# Mutating a minibinder against a bacterial CBS domain protein

The starting design is a 63-residue minibinder that lays one strand along the edge of a strand in its target, a bacterial CBS domain-containing protein.

Target: MEPIRTVDAIMTRQVVTVGMDDTLNTVNAIFHAVKFHHLLVVNEENLLVGVVSDRDVLKAISPYVGTLSETIRDQATLAKRVHQIMSRRLIVVGKDTPIHKAAQLLLDHQVSCLPVTTPELAIEGILTWKDLVKYFVSRNSTVEQSSGQEVQVGDRASSYSGTHQGTNTCSESHG

Starting design: PSKMYRVSAEKIDLKTGKVSTLSAISDTLEGAYEFRDFLRDLIEEKLPDTLRLRSIKIEELEQ

The predicted pose of the binder on its target:
Amino acid sequence: MEPIRTVDAIMTRQVVTVGMDDTLNTVNAIFHAVKFHHLLVVNEENLLVGVVSDRDVLKAISPYVGTLSETIRDQATLAKRVHQIMSRRLIVVGKDTPIHKAAQLLLDHQVSCLPVTTPELAIEGILTWKDLVKYFVSRNSTVEQSSGQEVQVGDRASSYSGTHQGTNTCSESHG
Amino acid sequence: PSKMYRVSAEKIDLKTGKVSTLSAISDTLEGAYEFRDFLRDLIEEKLPDTLRLRSIKIEELEQ
């Protein structure tokens, strides 16, 4: 039986942050250069004040930005500031939060990530659904190696990840 | 507890004179150096020419 593991064990520890007054041009360039989908927004004291996703940026800028049809008006959408679009409803956890509690918070609040912070909102990391999936896949691989048998439950569980249940509606394009 | 590092890249918008900072945190020095290179390259190569890197530093954060 494995000991209870906390967010600290699985969280993403390498996190890029932006300021409230950064432009969407900067944020868009970051998202094009990286594989993660969320940035944490900090104030001048490096304390968490918001979260912004690549989907938030795509909703806020003109679809013609970066195309041959781009006009000055389209380019001006890149001048919007992070604070104008960032999520201010922060559901955060501490690094000592049990993983199952953090996963429940993602589900209950229908958010795609949880900033991991000190009580003062100093950033220590970020926990995403991808981190949770990696963790569960890693545990299933360990169990499968130990038993020497095929683990069918893991394969069946992946079929449920696409089931619509109203969770993460902001991350699905239909809404 | 792991040591934490903050990478801070100051940039100036030559059109407006506004200074702003991009940051990253890492729990390893190697990751901090990778972020330093990433932020420098982003500002110098991916962002508009009107943005100029002013400074970039790595600092160890106290617990």

Every structure and binding outcome here comes from computation rather than experiment.

On the binder's second strand, Ser23 and Ile25 form backbone hydrogen bonds with the target's Thr17 and Val15. Alongside, the binder's helix rests Phe35 on the target's Gln14 and Val16, Phe38 on its Ala33 and Val34, and Leu42 on its Ala29 and Ile30. The binder's Lys11 and Asp27 form salt bridges with the target's Asp22 and Arg13.

Each mutant is built on, and compared with, the baseline, meaning the best design so far. Residues are the binder's unless assigned to the target.

## Arg6→Ile + Ile25→Thr

Does Arg6→Ile + Ile25→Thr gain or lose affinity for the target? It loses predicted affinity.

Ile6 gives up arginine's contact with the target's Asn46. Thr25 keeps the strand pairing and adds hydrogen bonds to the backbone of the target's Arg13 and Val15, but no longer packs against its Ile123. The polar gains may not repay the lost packing, though either mutation could be responsible.

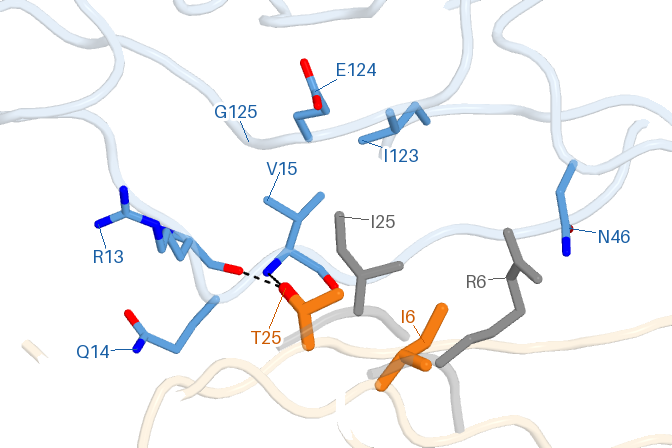
Arg6→Ile + Ile25→Thr near the target's Asn46, Val15 and Ile123, with old side chains gray, new ones orange and target residues blue. In every panel, a dashed line is a polar contact in that particular model; the text counts only contacts that most of the models share.

## Ile25→Leu + Leu42→Ile

With Ile25→Leu + Leu42→Ile, would the binder hold on more firmly? Yes, more firmly in the model.

Leu25 preserves the backbone bond to the target's Val15 and the packing on its Ile123. Ile42 stays on the target's Ile30 but leaves its Ala29, while Leu22 picks up that same Ile30. Both swaps only move a side-chain branch, so the gain may reflect fit, and neither earns credit alone. Both enter the baseline.

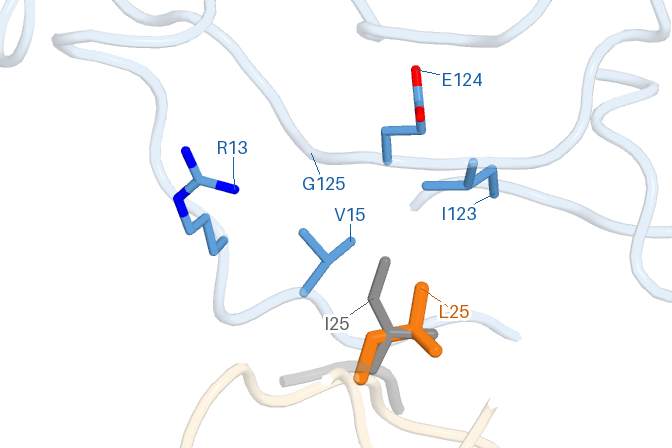
Ile25→Leu beside the target's Val15 and Ile123.

## Phe38→Met

If Phe38→Met were made, would binding suffer? No, predicted binding improves greatly.

Methionine covers the target's Ala33 and Val34, as the ring did. Around it, Phe35 gains the target's Phe36, Ile42 reaches its Ala29 and Met4 meets its Arg13, while some outlying contacts fade. A slimmer, flexible side chain plausibly lets the helix settle against this nonpolar surface. Met38 is carried forward.

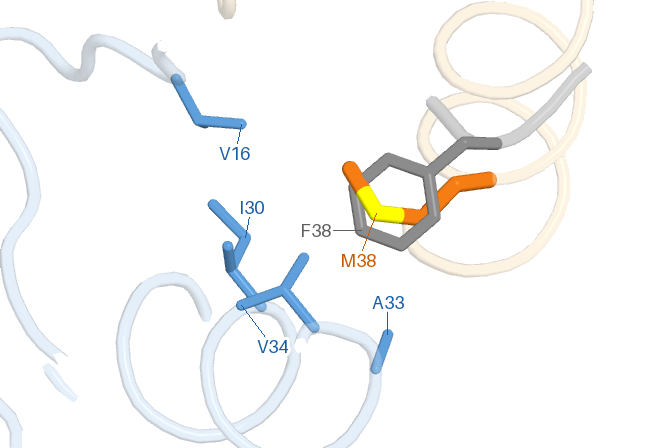
Phe38→Met facing the target's Ala33 and Val34.

## Asp27→Leu

Would Asp27→Leu make the complex more or less stable? Much less stable, by prediction.

Both residues lie against the target's Arg13, but leucine cannot complement its positive charge. Leu22 also slips off the target's Val18. This loop may favor an acidic residue, although the baseline shows no steady salt bridge here, so the contacts explain little of the drop.

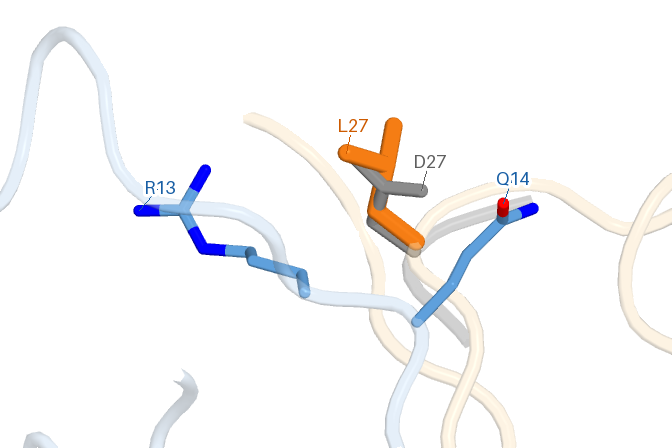
Asp27→Leu next to the target's Arg13 and Gln14.

## Leu22→Tyr

Is Leu22→Tyr likely to strengthen binding? No, it is expected to weaken it sharply.

Leucine packs against the target's Val18 and Thr26, whereas tyrosine leaves both for its Asp22 and Ile30. The long, hydroxyl-tipped ring seems unable to sit where leucine does.

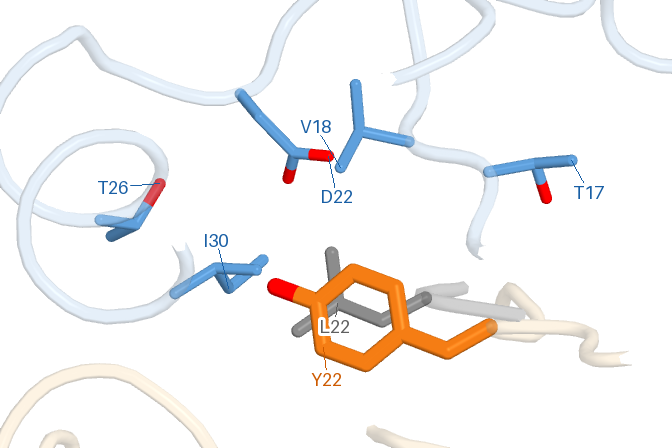
Leu22→Tyr among the target's Val18, Asp22, Thr26 and Ile30.

## Ser20→Thr + Met38→Asp

Does affinity rise or fall with Ser20→Thr + Met38→Asp? Computed affinity falls steeply.

Thr20, like serine, only grazes the target's Asp22. Asp38 abandons the target's Ala33 and scarcely reaches its Val34. A short, charged side chain on a nonpolar patch is the likelier culprit, but the pair is not separated.

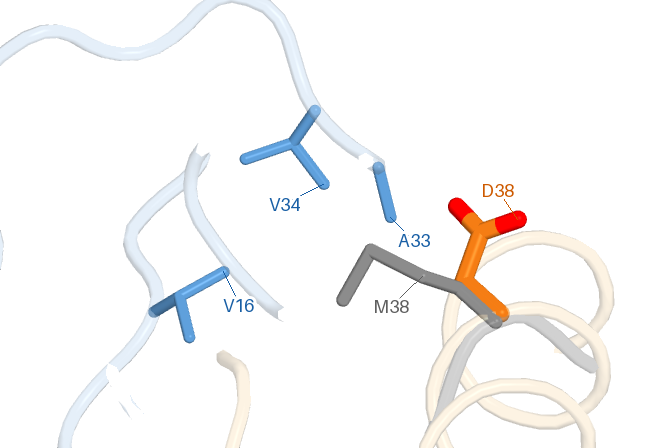
Met38→Asp opposite the target's Ala33 and Val34.

## Leu25→Ile + Phe35→Ile

Would Leu25→Ile + Phe35→Ile give a firmer hold? No, the modelled hold is far looser.

Ile25 keeps its contacts and adds packing on the target's Val15 and Glu124. Ile35 retains the target's Gln14 but loses its Val16 and Phe36. That points toward the missing ring, although position 25 may contribute too.

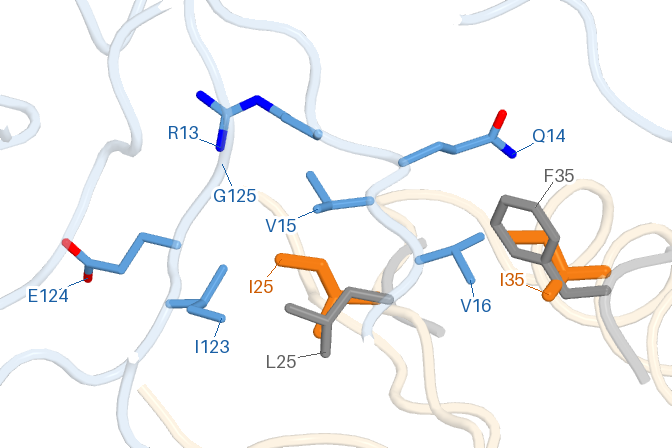
Leu25→Ile + Phe35→Ile near the target's Gln14, Val15, Val16 and Ile123.

## Ala24→Glu

Would binding suffer under Ala24→Glu? Yes, severely, according to the prediction.

Alanine's methyl group sits on the target's Val16, between the residues that pair the strands. Glutamate probably brings too much bulk and charge, but the mutant cannot be placed reliably on the target, so its contacts are unknown.

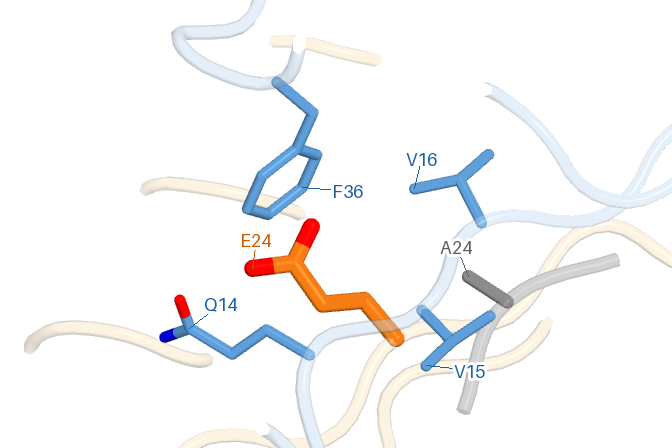
Ala24→Glu by the target's Val16 and Phe36.

## Ala24→Arg

With Ala24→Arg, is the complex more or less stable? It is predicted to be far less stable.

Again no trustworthy binding arrangement emerges. Since long side chains of either charge fare badly, the space over the target's Val16 probably calls for something small and uncharged.

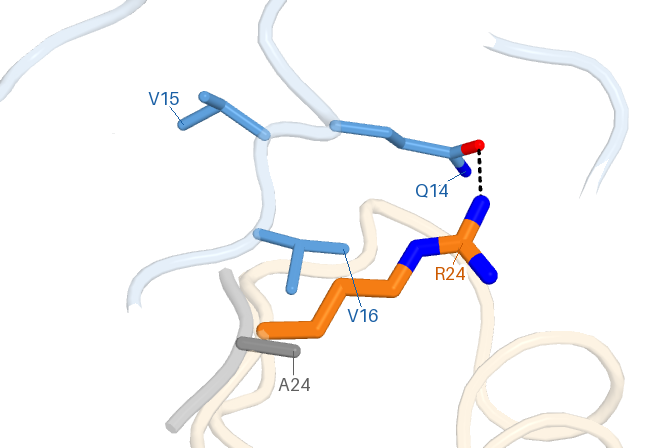
Ala24→Arg by the target's Val15 and Val16.

## Leu22→Gln + Met38→Leu

Should Leu22→Gln + Met38→Leu strengthen binding? No, predicted binding is much weaker.

Gln22 stays on the target's Thr26 and hydrogen-bonds to its Asp22, but lets go of its Val18. Leu38 keeps the target's Ala33 and loses its Val34. Each mutation sheds nonpolar packing, so the blame cannot be divided.

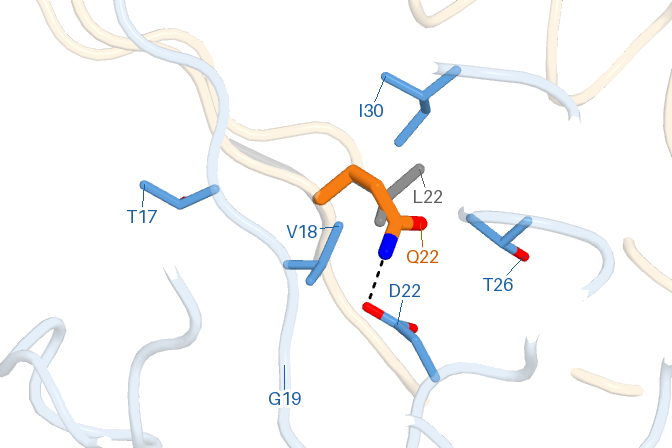
Leu22→Gln near the target's Val18, Asp22 and Thr26.

## Arg6→Lys + Ser26→Gly

Does Arg6→Lys + Ser26→Gly gain or lose affinity? It loses affinity in the model.

Lys6 merely brushes the target's Asn46, as arginine does in the baseline. Gly26 forfeits serine's hydrogen bond to the target's Gln14, though Asp27 forms one instead. Glycine may loosen the strand, but its effect is not isolated.

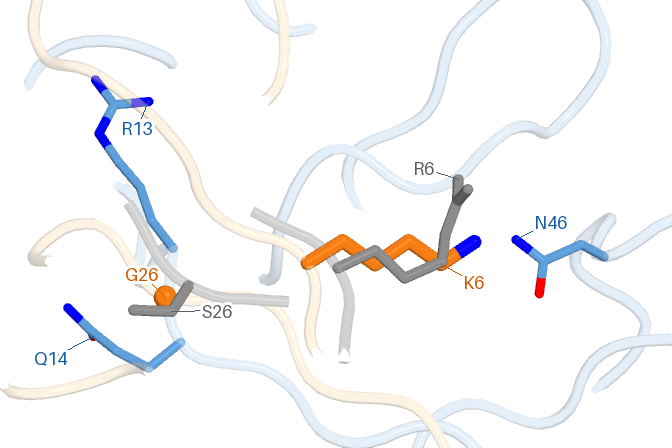
Arg6→Lys + Ser26→Gly near the target's Asn46, Arg13 and Gln14.

## Met38→Lys

Would Met38→Lys tighten the binder's grip? No, the computed grip is weaker.

Lysine is also long and flexible, yet it only skims the target's Ala33 and Val34, where methionine packs. Its charged tip presumably prefers water, suggesting that flexibility helps here only in a nonpolar side chain.

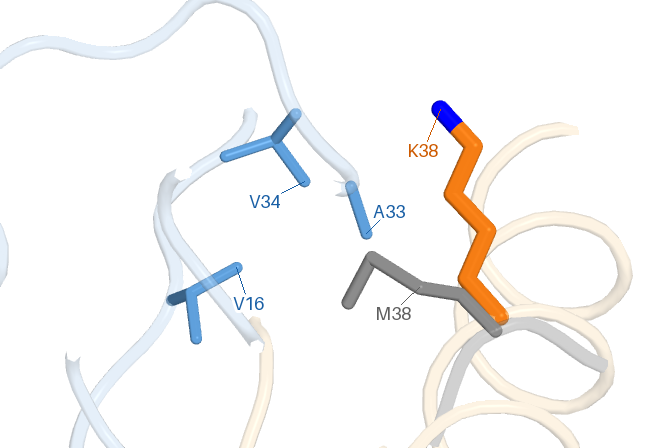
Met38→Lys opposite the target's Ala33 and Val34.

## Ile42→Met

If Ile42→Met were made, would binding suffer? Yes, it is predicted to suffer badly.

Isoleucine rests on the target's Ala29 and Ile30, while the methionine mutant has no dependable bound structure to inspect. Leucine and isoleucine both pack here, so a compact, branched shape may matter.

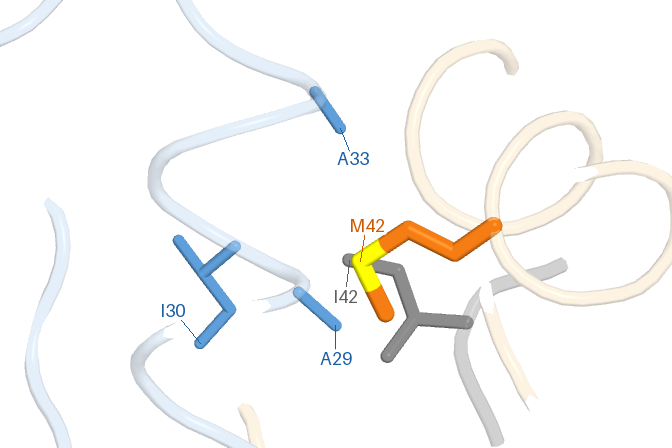
Ile42→Met facing the target's Ala29, Ile30 and Ala33.

## Phe35→His

Would Phe35→His leave the complex more or less stable? Less stable, as modelled.

Histidine keeps the target's Gln14 but misses its Val16 and Phe36, just as isoleucine did. With this mutation standing alone, the case is stronger that the site wants a large nonpolar ring.

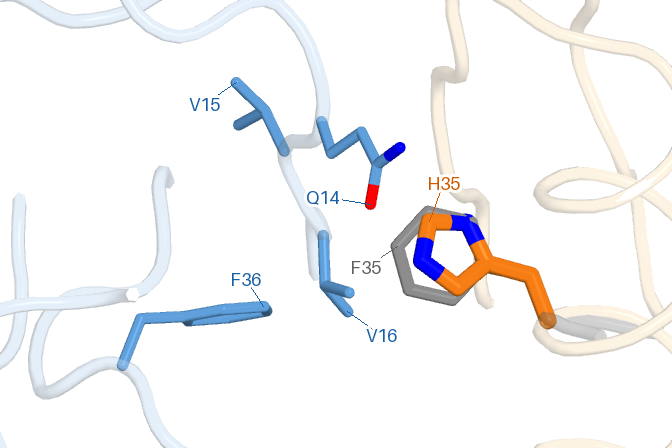
Phe35→His near the target's Gln14, Val16 and Phe36.

## Leu22→Phe

Is Leu22→Phe likely to strengthen binding? No, the prediction is weaker binding.

Phenylalanine keeps the target's Val18 and Thr26 and also presses on its Asp22. The penalty is smaller than tyrosine's, perhaps because the original packing survives, but the extra bulk lands beside a charged group.

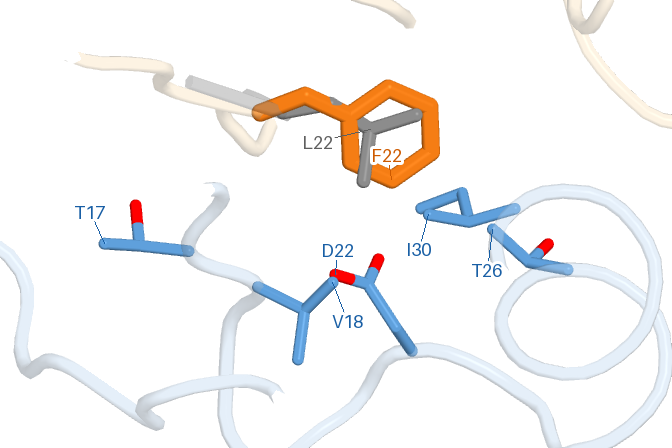
Leu22→Phe among the target's Val18, Asp22 and Thr26.

## Leu22→Lys

Does Leu22→Lys gain or lose affinity? It loses a great deal of predicted affinity.

Lysine forms a salt bridge with the target's Asp22 and keeps its Thr26, but gives up its Val18. The tyrosine and glutamine mutants lose that valine too, which suggests that a polar partnership cannot replace nonpolar packing here.

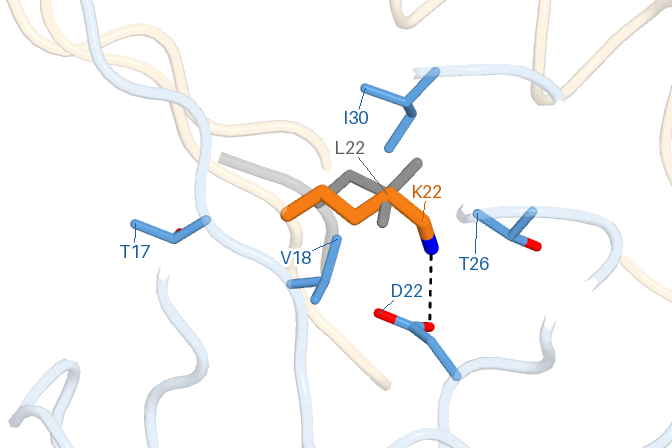
Leu22→Lys near the target's Val18, Asp22 and Thr26.

## Lys57→Thr

With Lys57→Thr, would the binder hold on more firmly? Yes, a firmer hold is predicted.

Position 57, on the third strand, makes no lasting target contact with either residue. Elsewhere, Leu47 gains the target's Ala29 and Ser26 loses its bond to the target's Gln14. Threonine generally suits strands and may steady the fold, but the contacts offer no direct explanation. Thr57 joins the baseline.

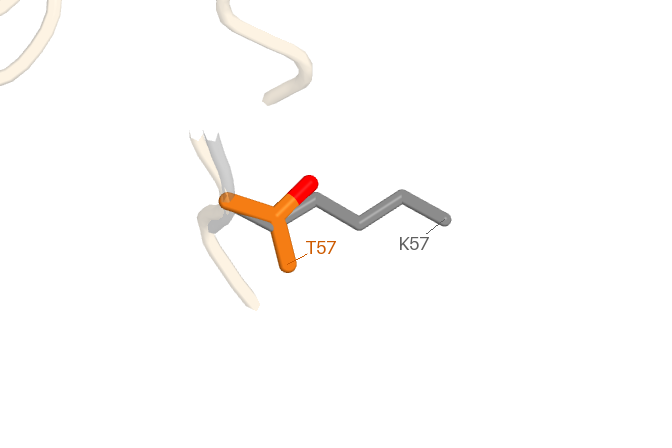
Lys57→Thr, with no target residue near enough to draw.

## Pro1→His + Lys46→Ile

Would Pro1→His + Lys46→Ile hurt binding? Yes, computed binding drops sharply.

Position 1 stays clear of the target. Ile46, at the end of the helix, makes a faint new approach to the target's Ala29, while Leu47 loses its packing there. So small a shift does not readily explain the loss or single out either mutation.

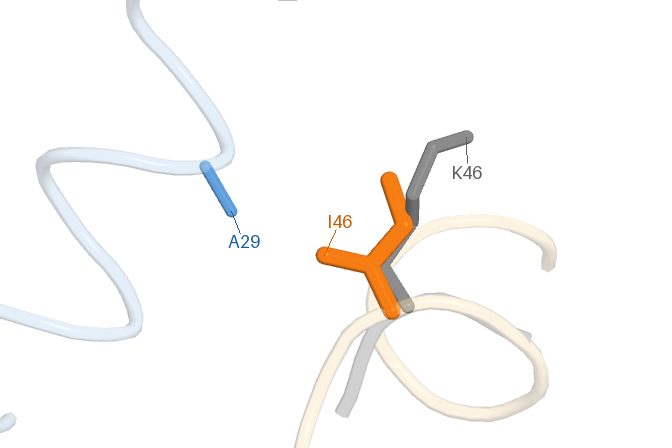
Lys46→Ile near the target's Ala29.

## Thr21→Val + Thr28→Ser

Would Thr21→Val + Thr28→Ser make the complex more or less stable? About equally stable, by prediction.

Strand position 21 has no steady target contact before or after, and loop position 28 still just grazes the target's Gln14. Leu47 again leaves the target's Ala29, so that contact alone seems not to be decisive. The baseline stays unchanged.

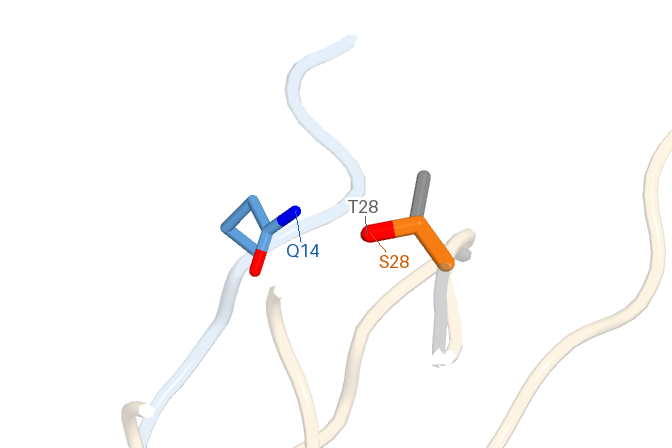
Thr28→Ser beside the target's Gln14.

## What the target wants from a binder

The best design carries Ile25→Leu + Phe38→Met + Leu42→Ile + Lys57→Thr. Its interface is modelled with confidence, and it is predicted to bind far better than the starting design.

Final design: PSKMYRVSAEKIDLKTGKVSTLSALSDTLEGAYEFRDMLRDIIEEKLPDTLRLRSITIEELEQ

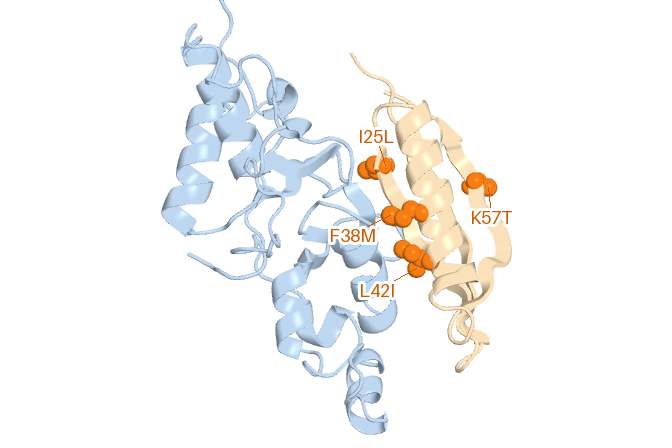
The final complex, with the target pale blue, the binder pale orange and the mutated side chains as orange spheres.

The predictions favor a strand paired through Ser23 and Leu25 with the target's Thr17 and Val15, lined with well-sized nonpolar side chains. That means leucine at 22 for the target's Val18 and Thr26, alanine at 24 over its Val16, and a branched nonpolar residue at 25 against its Ile123.

On the helix, they favor phenylalanine at 35 for the target's Val16 and Phe36, methionine at 38 for its Ala33 and Val34, and isoleucine at 42 for its Ala29 and Ile30. At the rim, aspartate is preferred to leucine at 27, near the target's Arg13, and threonine to lysine at 57, away from the interface.

They disfavor charge at 22, 24 and 38, rings at 22, smaller replacements at 35 and methionine at 42. Against this target, trading nonpolar packing for a new hydrogen bond or salt bridge repeatedly goes with weaker predicted binding.